Biochemist: The target is the polymerase beta nucleotidyltransferase domain-containing protein from Candidatus Uhrbacteria.

Target sequence: MKRDVILDSIRRLIQSELPEAEESYLFGSWAKGSAVPTSDIDIAVAGQCLLDEKKISSLRRLLETIPTLRKIDLIDLGRVDAAFREEILKHAKPL

Starting nanobody: EVQLVESGGGVVQPGGSLRLSCVASRITVSTNHMAWYRQTPGNQRDWLATITGTGLLFYADSVKGRFTVSRDNAKNTVYLQMNSLRPEDTALYYCRDYNTGYWGQGTLVTVSS

Here is the predicted structure of the unmutated complex.
């Protein structure tokens, strides 16, 4: 499955399952342009309010249904320390 | 039921090194975001380092270049290698599983001249 198709599938799942996530980002090697076709995918999300943990867990499971061998990692920026959030966002790109 | 057990703390001279270990049960460190924190008396826990589920490494400015986080998936263990230790690094060090929010019990590091 090609990068653009995988990313589009991720966007659609976030929009349908976690509409409260008003911000979503790609970070890691894919955001920096250093990814190879098999590179893992690092996604961060944030809402105006703290996102529902059950919805996050459900979204993680749904992301596993995307037909790719890459790991897809999902971080809730509302649940990490401000300093860690700043480090994630330094090189992040809007998803 | 999730258990995180830190070890490797002790007394060391300034400039010395220690390696902390965090052995996990009932979670898989290879897929979770695992982090190290430290706490001095009367203060909140300070974030130090994270290794993400995909292996990305993040560090607080205060420890960047001196501390290295890593993991051994076969042992379900996360490590914190601490080099060039300073007296201000004296603290109780905690491992955290960000995905579940669980904390370990802490391991004490004392850097004393």
């Amino acid at each position: 499955m090609k990068r653009d198709v995988i990313l589009d599938s991720i966007r659609r799942l976030i929009q349908s399952e976690l509409p409260e996530a008003e911000e979503s980002y790609l970070f890691g090697s894919w955001a920096k342009g250093s990814a190879v076709p098999t590179s893992d995918i690092d996604i961060a999300v944030a809402g105006q309010c703290l996102l529902d943990e059950k919805k996050i867990s459900s979204l993680r499971r749904l992301l596993e249904t995307i037909p790719t061998l890459r790991k897809i990692d999902l971080i809730d920026l509302g649940r990490v320390d401000a300093a860690f959030r700043e480090e994630i966002l330094k090189h992040a790109k809007p998803l | 039921e999730v258990q995180l057990v830190e070890s490797g703390g002790g007394v060391v001279q300034p400039g010395g090194s220690l390696r902390l270990s965090c052995v996990a049960s009932r979670i898989t460190v290879s897929t979770n975001h695992m982090a190290w924190y430290r706490q001095t008396p009367g203060n909140q826990r300070d974030w130090l380092a994270t290794i993400t589920g995909t292996g990305l490494l993040f560090y607080a400015d205060s420890v960047k270049g001196r501390f290295t986080v890593s993991r051994d998936n076969a042992k379900n263990t996360v490590y914190l290698q601490m080099n060039s230790l300073r007296p201000e690094d004296t603290a109780l060090y905690y491992c955290r599983d960000y995905n579940t929010g669980y904390w370990g019990q802490g391991t004490l590091v004392t850097v004393s001249s």

Structural biologist: All structures and outcomes here come from computed models of the interface, not from measurements.

Biochemist: Numbering sequentially along each chain, the first mutant changes binder threonine 54 to tyrosine and leucine 56 to isoleucine, in CDR2. Thr54 touches target Asp40, Lys71 and Asp73 and hydrogen-bonds to Asp42; Leu56 meets target Phe27, Gly28 and Asp42. Is predicted binding weaker or stronger?

Structural biologist: Much weaker, with no reliable binding arrangement. Tyrosine may be too bulky, but the substitutions cannot be separated.

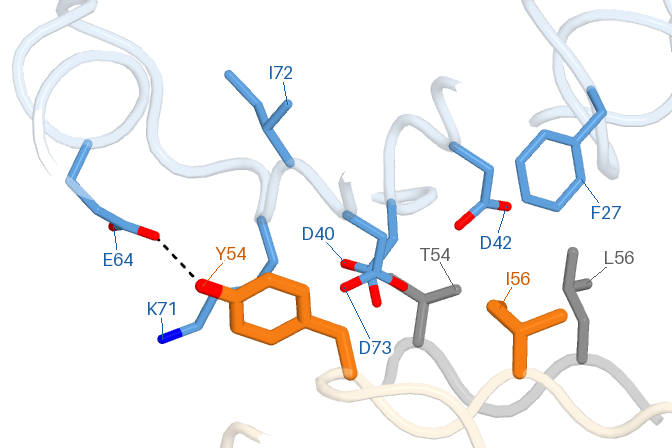
Threonine 54 to tyrosine and leucine 56 to isoleucine, with old side chains gray, new ones orange, and target residues including Phe27 and Asp42 blue. Only one of the repeated predictions is pictured each time, with dashes for its possible hydrogen bonds; a bond that most other predictions lack is treated as absent in the text.

Biochemist: Is the starting design a worse binder after threonine 28 to aspartate and threonine 54 to serine? Unlike Thr54, Thr28 in CDR1 has no lasting target contact.

Structural biologist: No, it is predicted to bind better and becomes the parent. Ser54 keeps the bond to target Asp42 and adds side-chain and backbone hydrogen bonds with Asp73, which loses its bond to binder His33. A small hydroxyl plausibly suits these carboxylates, though neither substitution is isolated.

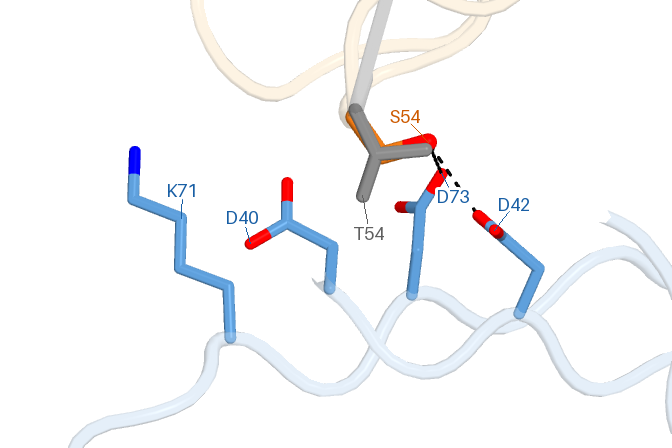
Threonine 54 to serine, beside target Asp40, Asp42 and Asp73.

Biochemist: Where does serine 54 to arginine, replacing that hydroxyl, stand against the parent?

Structural biologist: Far behind in the prediction, with no convincing docking. Despite its complementary charge, arginine is probably too long for this acidic spot.

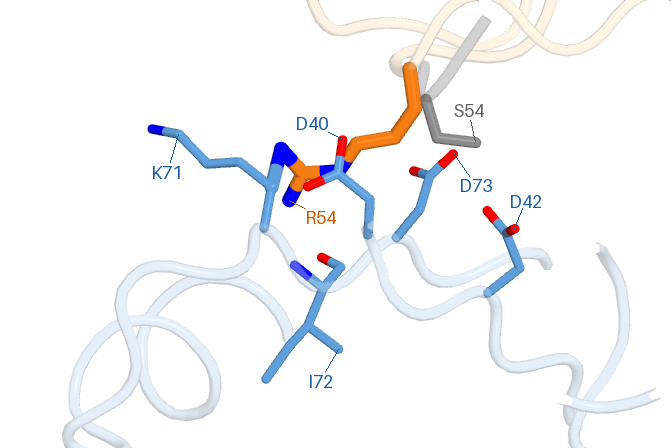
Serine 54 to arginine, near target Asp42, Lys71 and Asp73.

Biochemist: In CDR2, Phe58 rests against target Phe27, Phe84, Glu87 and Ile88, while binder Tyr59 grazes Glu87. What do phenylalanine 58 to tryptophan and tyrosine 59 to tryptophan do together?

Structural biologist: They greatly loosen the predicted interaction, leaving the binder's placement uncertain. Either larger ring could be responsible.

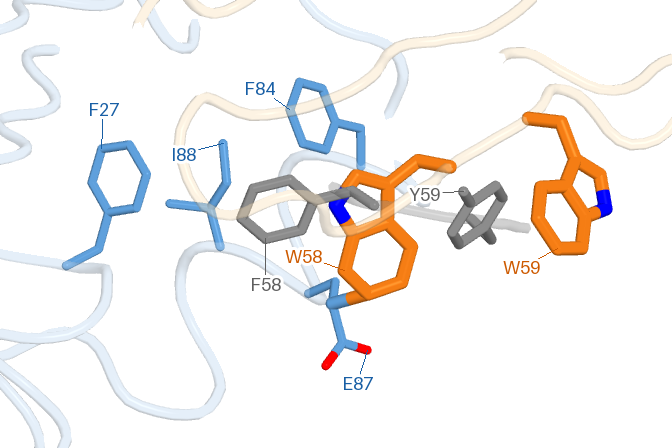
Phenylalanine 58 and tyrosine 59 to tryptophan, near target Phe84 and Glu87.

Biochemist: His33 in CDR1 touches target Ile75 and hydrogen-bonds to the Leu74 backbone. Which way does affinity move with histidine 33 to isoleucine?

Structural biologist: Downward, in the model. Ile33 still touches Ile75 but cannot make that bond. Losing the bond or the flat ring may outweigh gains elsewhere, including a hydrogen bond from binder Tyr98 to target Asp81.

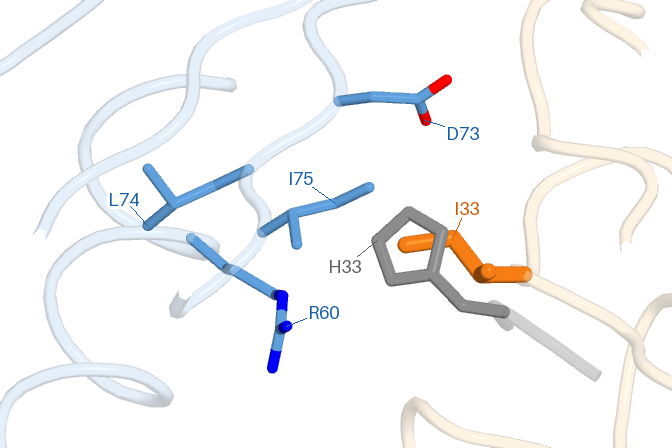
Histidine 33 to isoleucine, beside target Leu74 and Ile75.

Biochemist: Thr50 in CDR2 contacts target Phe84, and Asn99 in CDR3 brushes target Glu53 and Arg60. Would threonine 50 to phenylalanine with asparagine 99 to tyrosine bind more weakly or more strongly?

Structural biologist: Far more weakly, the prediction says, and no dependable complex forms. Crowding against Phe84 is one possible cause.

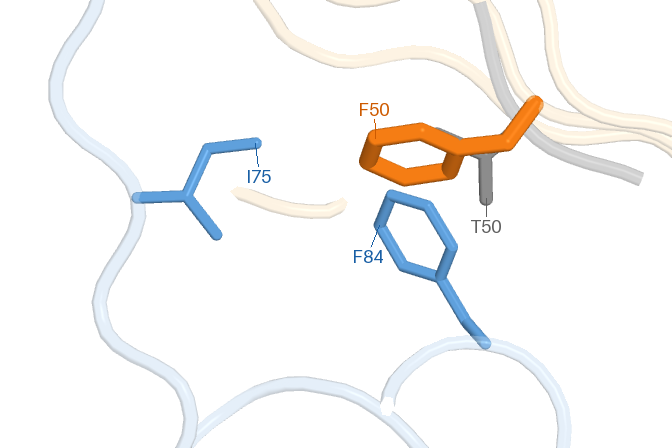
Threonine 50 to phenylalanine, near target Ile75 and Phe84.

Biochemist: Is binding worse after histidine 33 to phenylalanine, at the position bonded to target Leu74?

Structural biologist: No, it is predicted to be better, and this becomes the parent. Phe33 lies against target Phe27, Asp73, Leu74 and Ile75. Binder Tyr98 also reaches Ile75, and binder Asn99 settles against target Arg60. Broader packing by a nonpolar ring apparently repays the lost hydrogen bond.

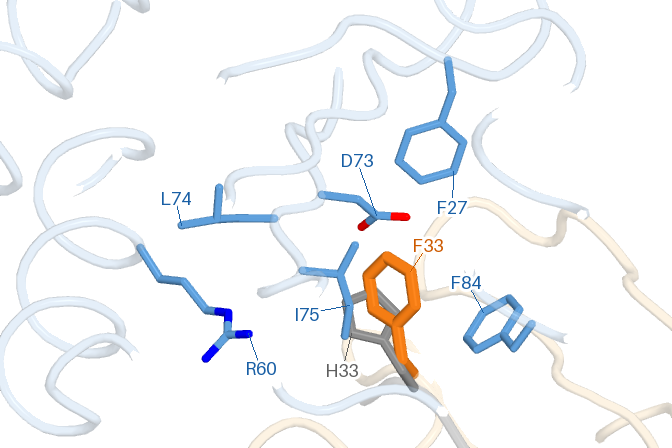
Histidine 33 to phenylalanine, among target Phe27, Asp73, Leu74 and Ile75.

Biochemist: Asn32 in CDR1 has no stable partner, while Ser54 bonds to target Asp42 and Asp73. Where does asparagine 32 to histidine with serine 54 to threonine stand?

Structural biologist: Ahead in predicted binding, so both carry forward. Thr54 keeps those bonds and adds packing against target Asp42, Lys71 and Asp73, and binder Thr52 now bonds to Asp73. Binder Arg71 does approach the like-charged target Lys71. Threonine's methyl may improve the fit, though His32, without steady contacts, could act indirectly.

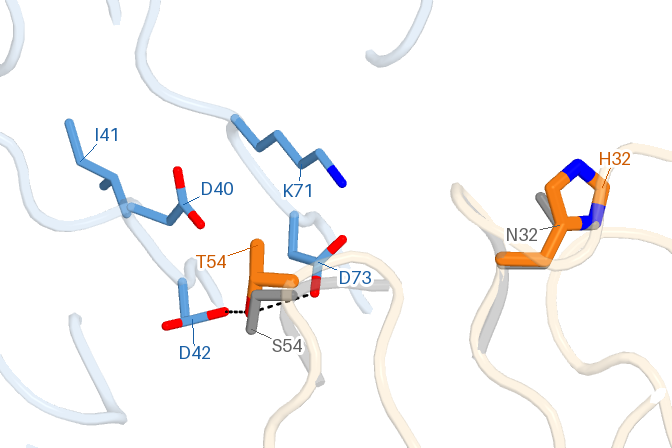
Serine 54 to threonine and asparagine 32 to histidine, with target Asp42, Lys71 and Asp73.

Biochemist: What does phenylalanine 33 to methionine do, where the ring spans target Phe27, Asp73, Leu74 and Ile75?

Structural biologist: It sharply loosens the modelled interaction. Met33 touches only target Ile75 and Phe84, and binder Thr52 and Thr54 lose some hydrogen bonding with Asp73. A rigid ring may help seat CDR2 too.

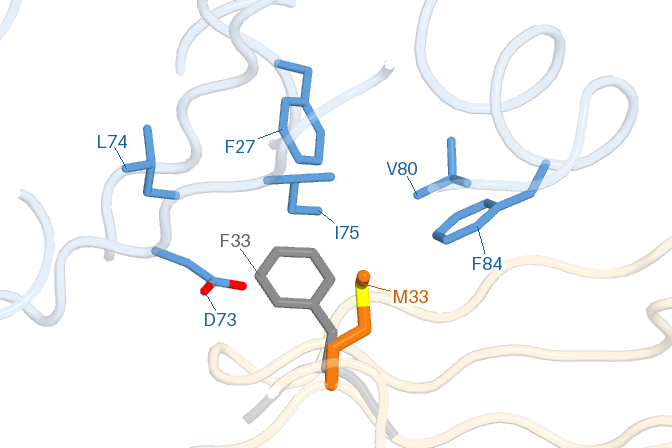
Phenylalanine 33 to methionine, near target Ile75 and Phe84.

Biochemist: Which way does affinity go with threonine 54 to glutamine, amid the target's aspartates?

Structural biologist: Steeply downward, as computed. Gln54 bonds to target Asp42 and the Asp40 backbone but loses the side-chain bond to Asp73, and binder Thr52 releases Asp73 too. The longer side chain probably displaces the loop.

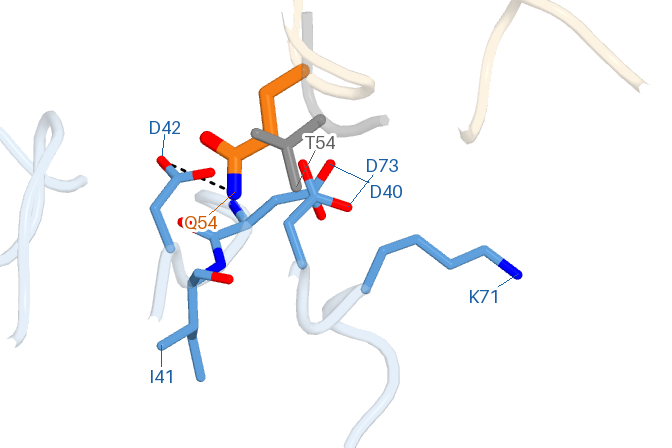
Threonine 54 to glutamine, beside target Asp40, Asp42 and Asp73.

Biochemist: Binder Asp28 makes no persistent contact. Would reverting aspartate 28 to threonine weaken or strengthen binding?

Structural biologist: Probably neither; the predictions are roughly equal, and the parent keeps Asp28. Thr28 finds no partner either, which likely explains it.

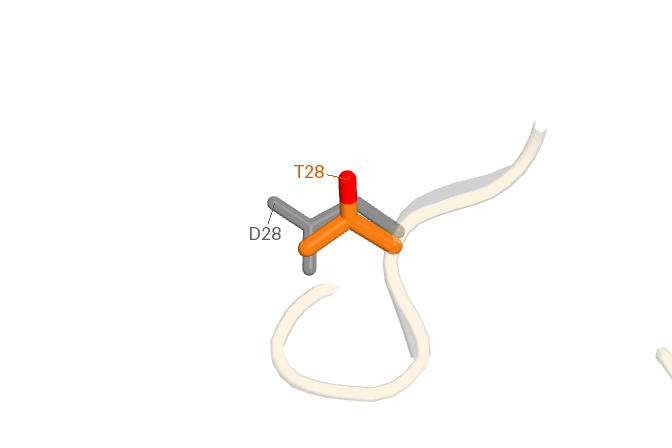
Aspartate 28 to threonine, with no target residue close enough to draw.

Biochemist: Is binding worse after phenylalanine 33 to histidine with glycine 53 to tyrosine? The ring covers the patch around target Ile75, and Gly53 in CDR2 makes a backbone hydrogen bond with target Asp73.

Structural biologist: Yes, far worse by prediction, with no trustworthy placement. Histidine has already trailed phenylalanine, and tyrosine may additionally crowd or strain the loop.

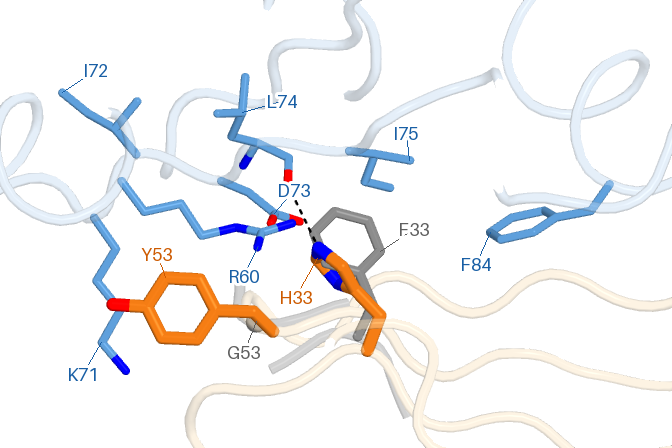
Phenylalanine 33 to histidine and glycine 53 to tyrosine, near target Asp73 and Ile75.

Biochemist: Where does glycine 53 to asparagine with asparagine 99 to arginine stand? Their current target partners are Asp73 and Arg60, respectively.

Structural biologist: Far behind the parent, in the model. Asn53 bonds to Asp73, but binder Thr54 loses its backbone bond there, and Arg99 puts positive charge beside Arg60. Loop distortion, repulsion or both could be responsible.

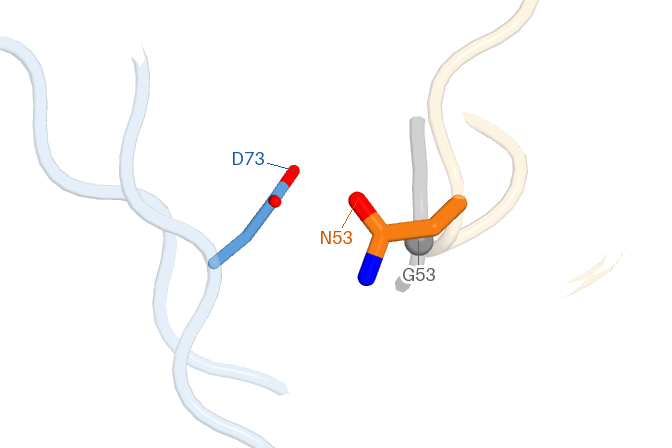
Glycine 53 to asparagine, beside target Asp73.

Biochemist: What does leucine 56 to aspartate do, at the contact with target Phe27, Gly28 and Asp42?

Structural biologist: It loosens the predicted interaction. Asp56 bonds to the target's Ser29 backbone but gives up leucine's packing and sits near Asp42, which likely repels it. Binder Thr54 also loses a bond to target Asp73.

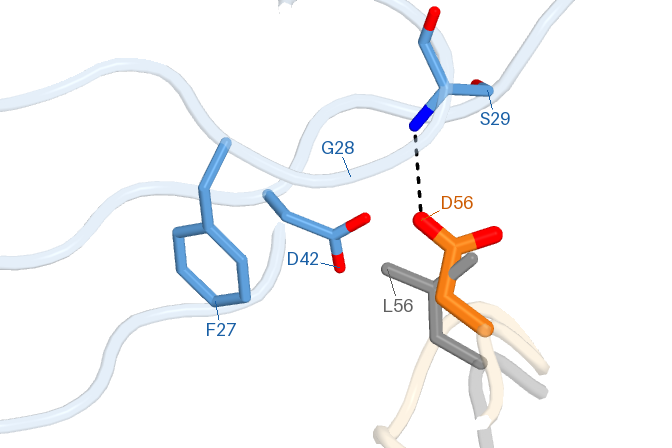
Leucine 56 to aspartate, near target Phe27, Ser29 and Asp42.

Biochemist: Which way does affinity move with phenylalanine 58 to tryptophan alone, against target Phe27, Phe84, Glu87 and Ile88?

Structural biologist: Predicted affinity stays about level, and the parent stands. Trp58 meets the same residues, so either ring seems to fit. That points to Trp59, or the pairing, in the earlier double mutant, although its parent differs.

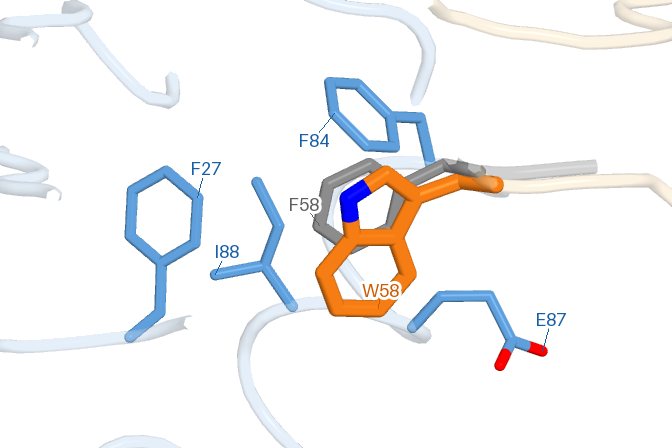
Phenylalanine 58 to tryptophan, among target Phe27, Phe84, Glu87 and Ile88.

Biochemist: Binder Phe33 and Leu56 both touch target Phe27. Would phenylalanine 33 to tyrosine with leucine 56 to proline be weaker or stronger?

Structural biologist: Much weaker is the expectation, with no well-defined complex. Proline may distort CDR2, or the added hydroxyl may fit poorly.

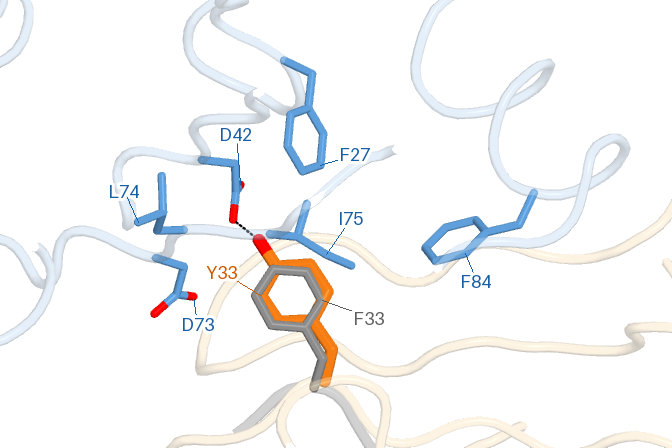
Phenylalanine 33 to tyrosine, near target Phe27, Asp73 and Ile75.

Biochemist: Ser30 in CDR1 only skims target Lys71. Is binding worse after serine 30 to threonine?

Structural biologist: No, it is predicted to be about the same, so Ser30 stays. Binder Thr30 and Gly53 gain backbone hydrogen bonds with Lys71; the contacts do not explain why these bring no benefit.

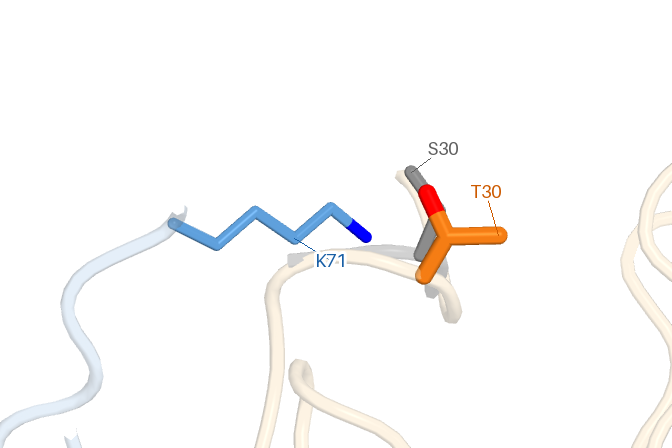
Serine 30 to threonine, beside target Lys71.

Biochemist: Which design comes out best overall?

Structural biologist: The one carrying threonine 28 to aspartate, asparagine 32 to histidine and histidine 33 to phenylalanine, with Thr54 restored. It is predicted to bind far better than the start, through a confidently modelled interface.

Final sequence: EVQLVESGGGVVQPGGSLRLSCVASRIDVSTHFMAWYRQTPGNQRDWLATITGTGLLFYADSVKGRFTVSRDNAKNTVYLQMNSLRPEDTALYYCRDYNTGYWGQGTLVTVSS

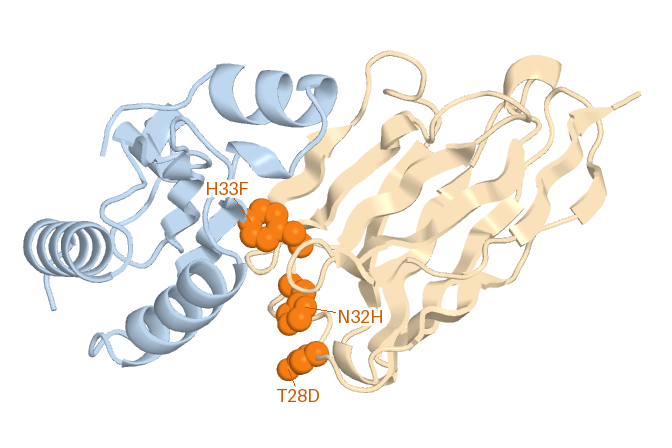
The final complex, with the target pale blue, the binder pale orange and side chains that differ from the start as orange spheres.

Biochemist: What does this target want from a binder?

Structural biologist: The predictions favor phenylalanine at binder position 33, against target Phe27 and Ile75, with leucine at 56 and phenylalanine or tryptophan at 58. Facing target Asp42 and Asp73, they favor a compact, hydrogen-bonding CDR2: Thr52, Gly53 and threonine or serine at 54. Binder Tyr37, Trp47, Thr50 and Tyr98 cover the region around target Asp81 and Phe84, though none is varied alone.

They disfavor isoleucine or methionine at binder position 33, long side chains at 54 even when the charge looks complementary, and negative charge at 56. Enlarging 50, 53, 59 or 99 also looks risky, but that evidence comes only from paired substitutions.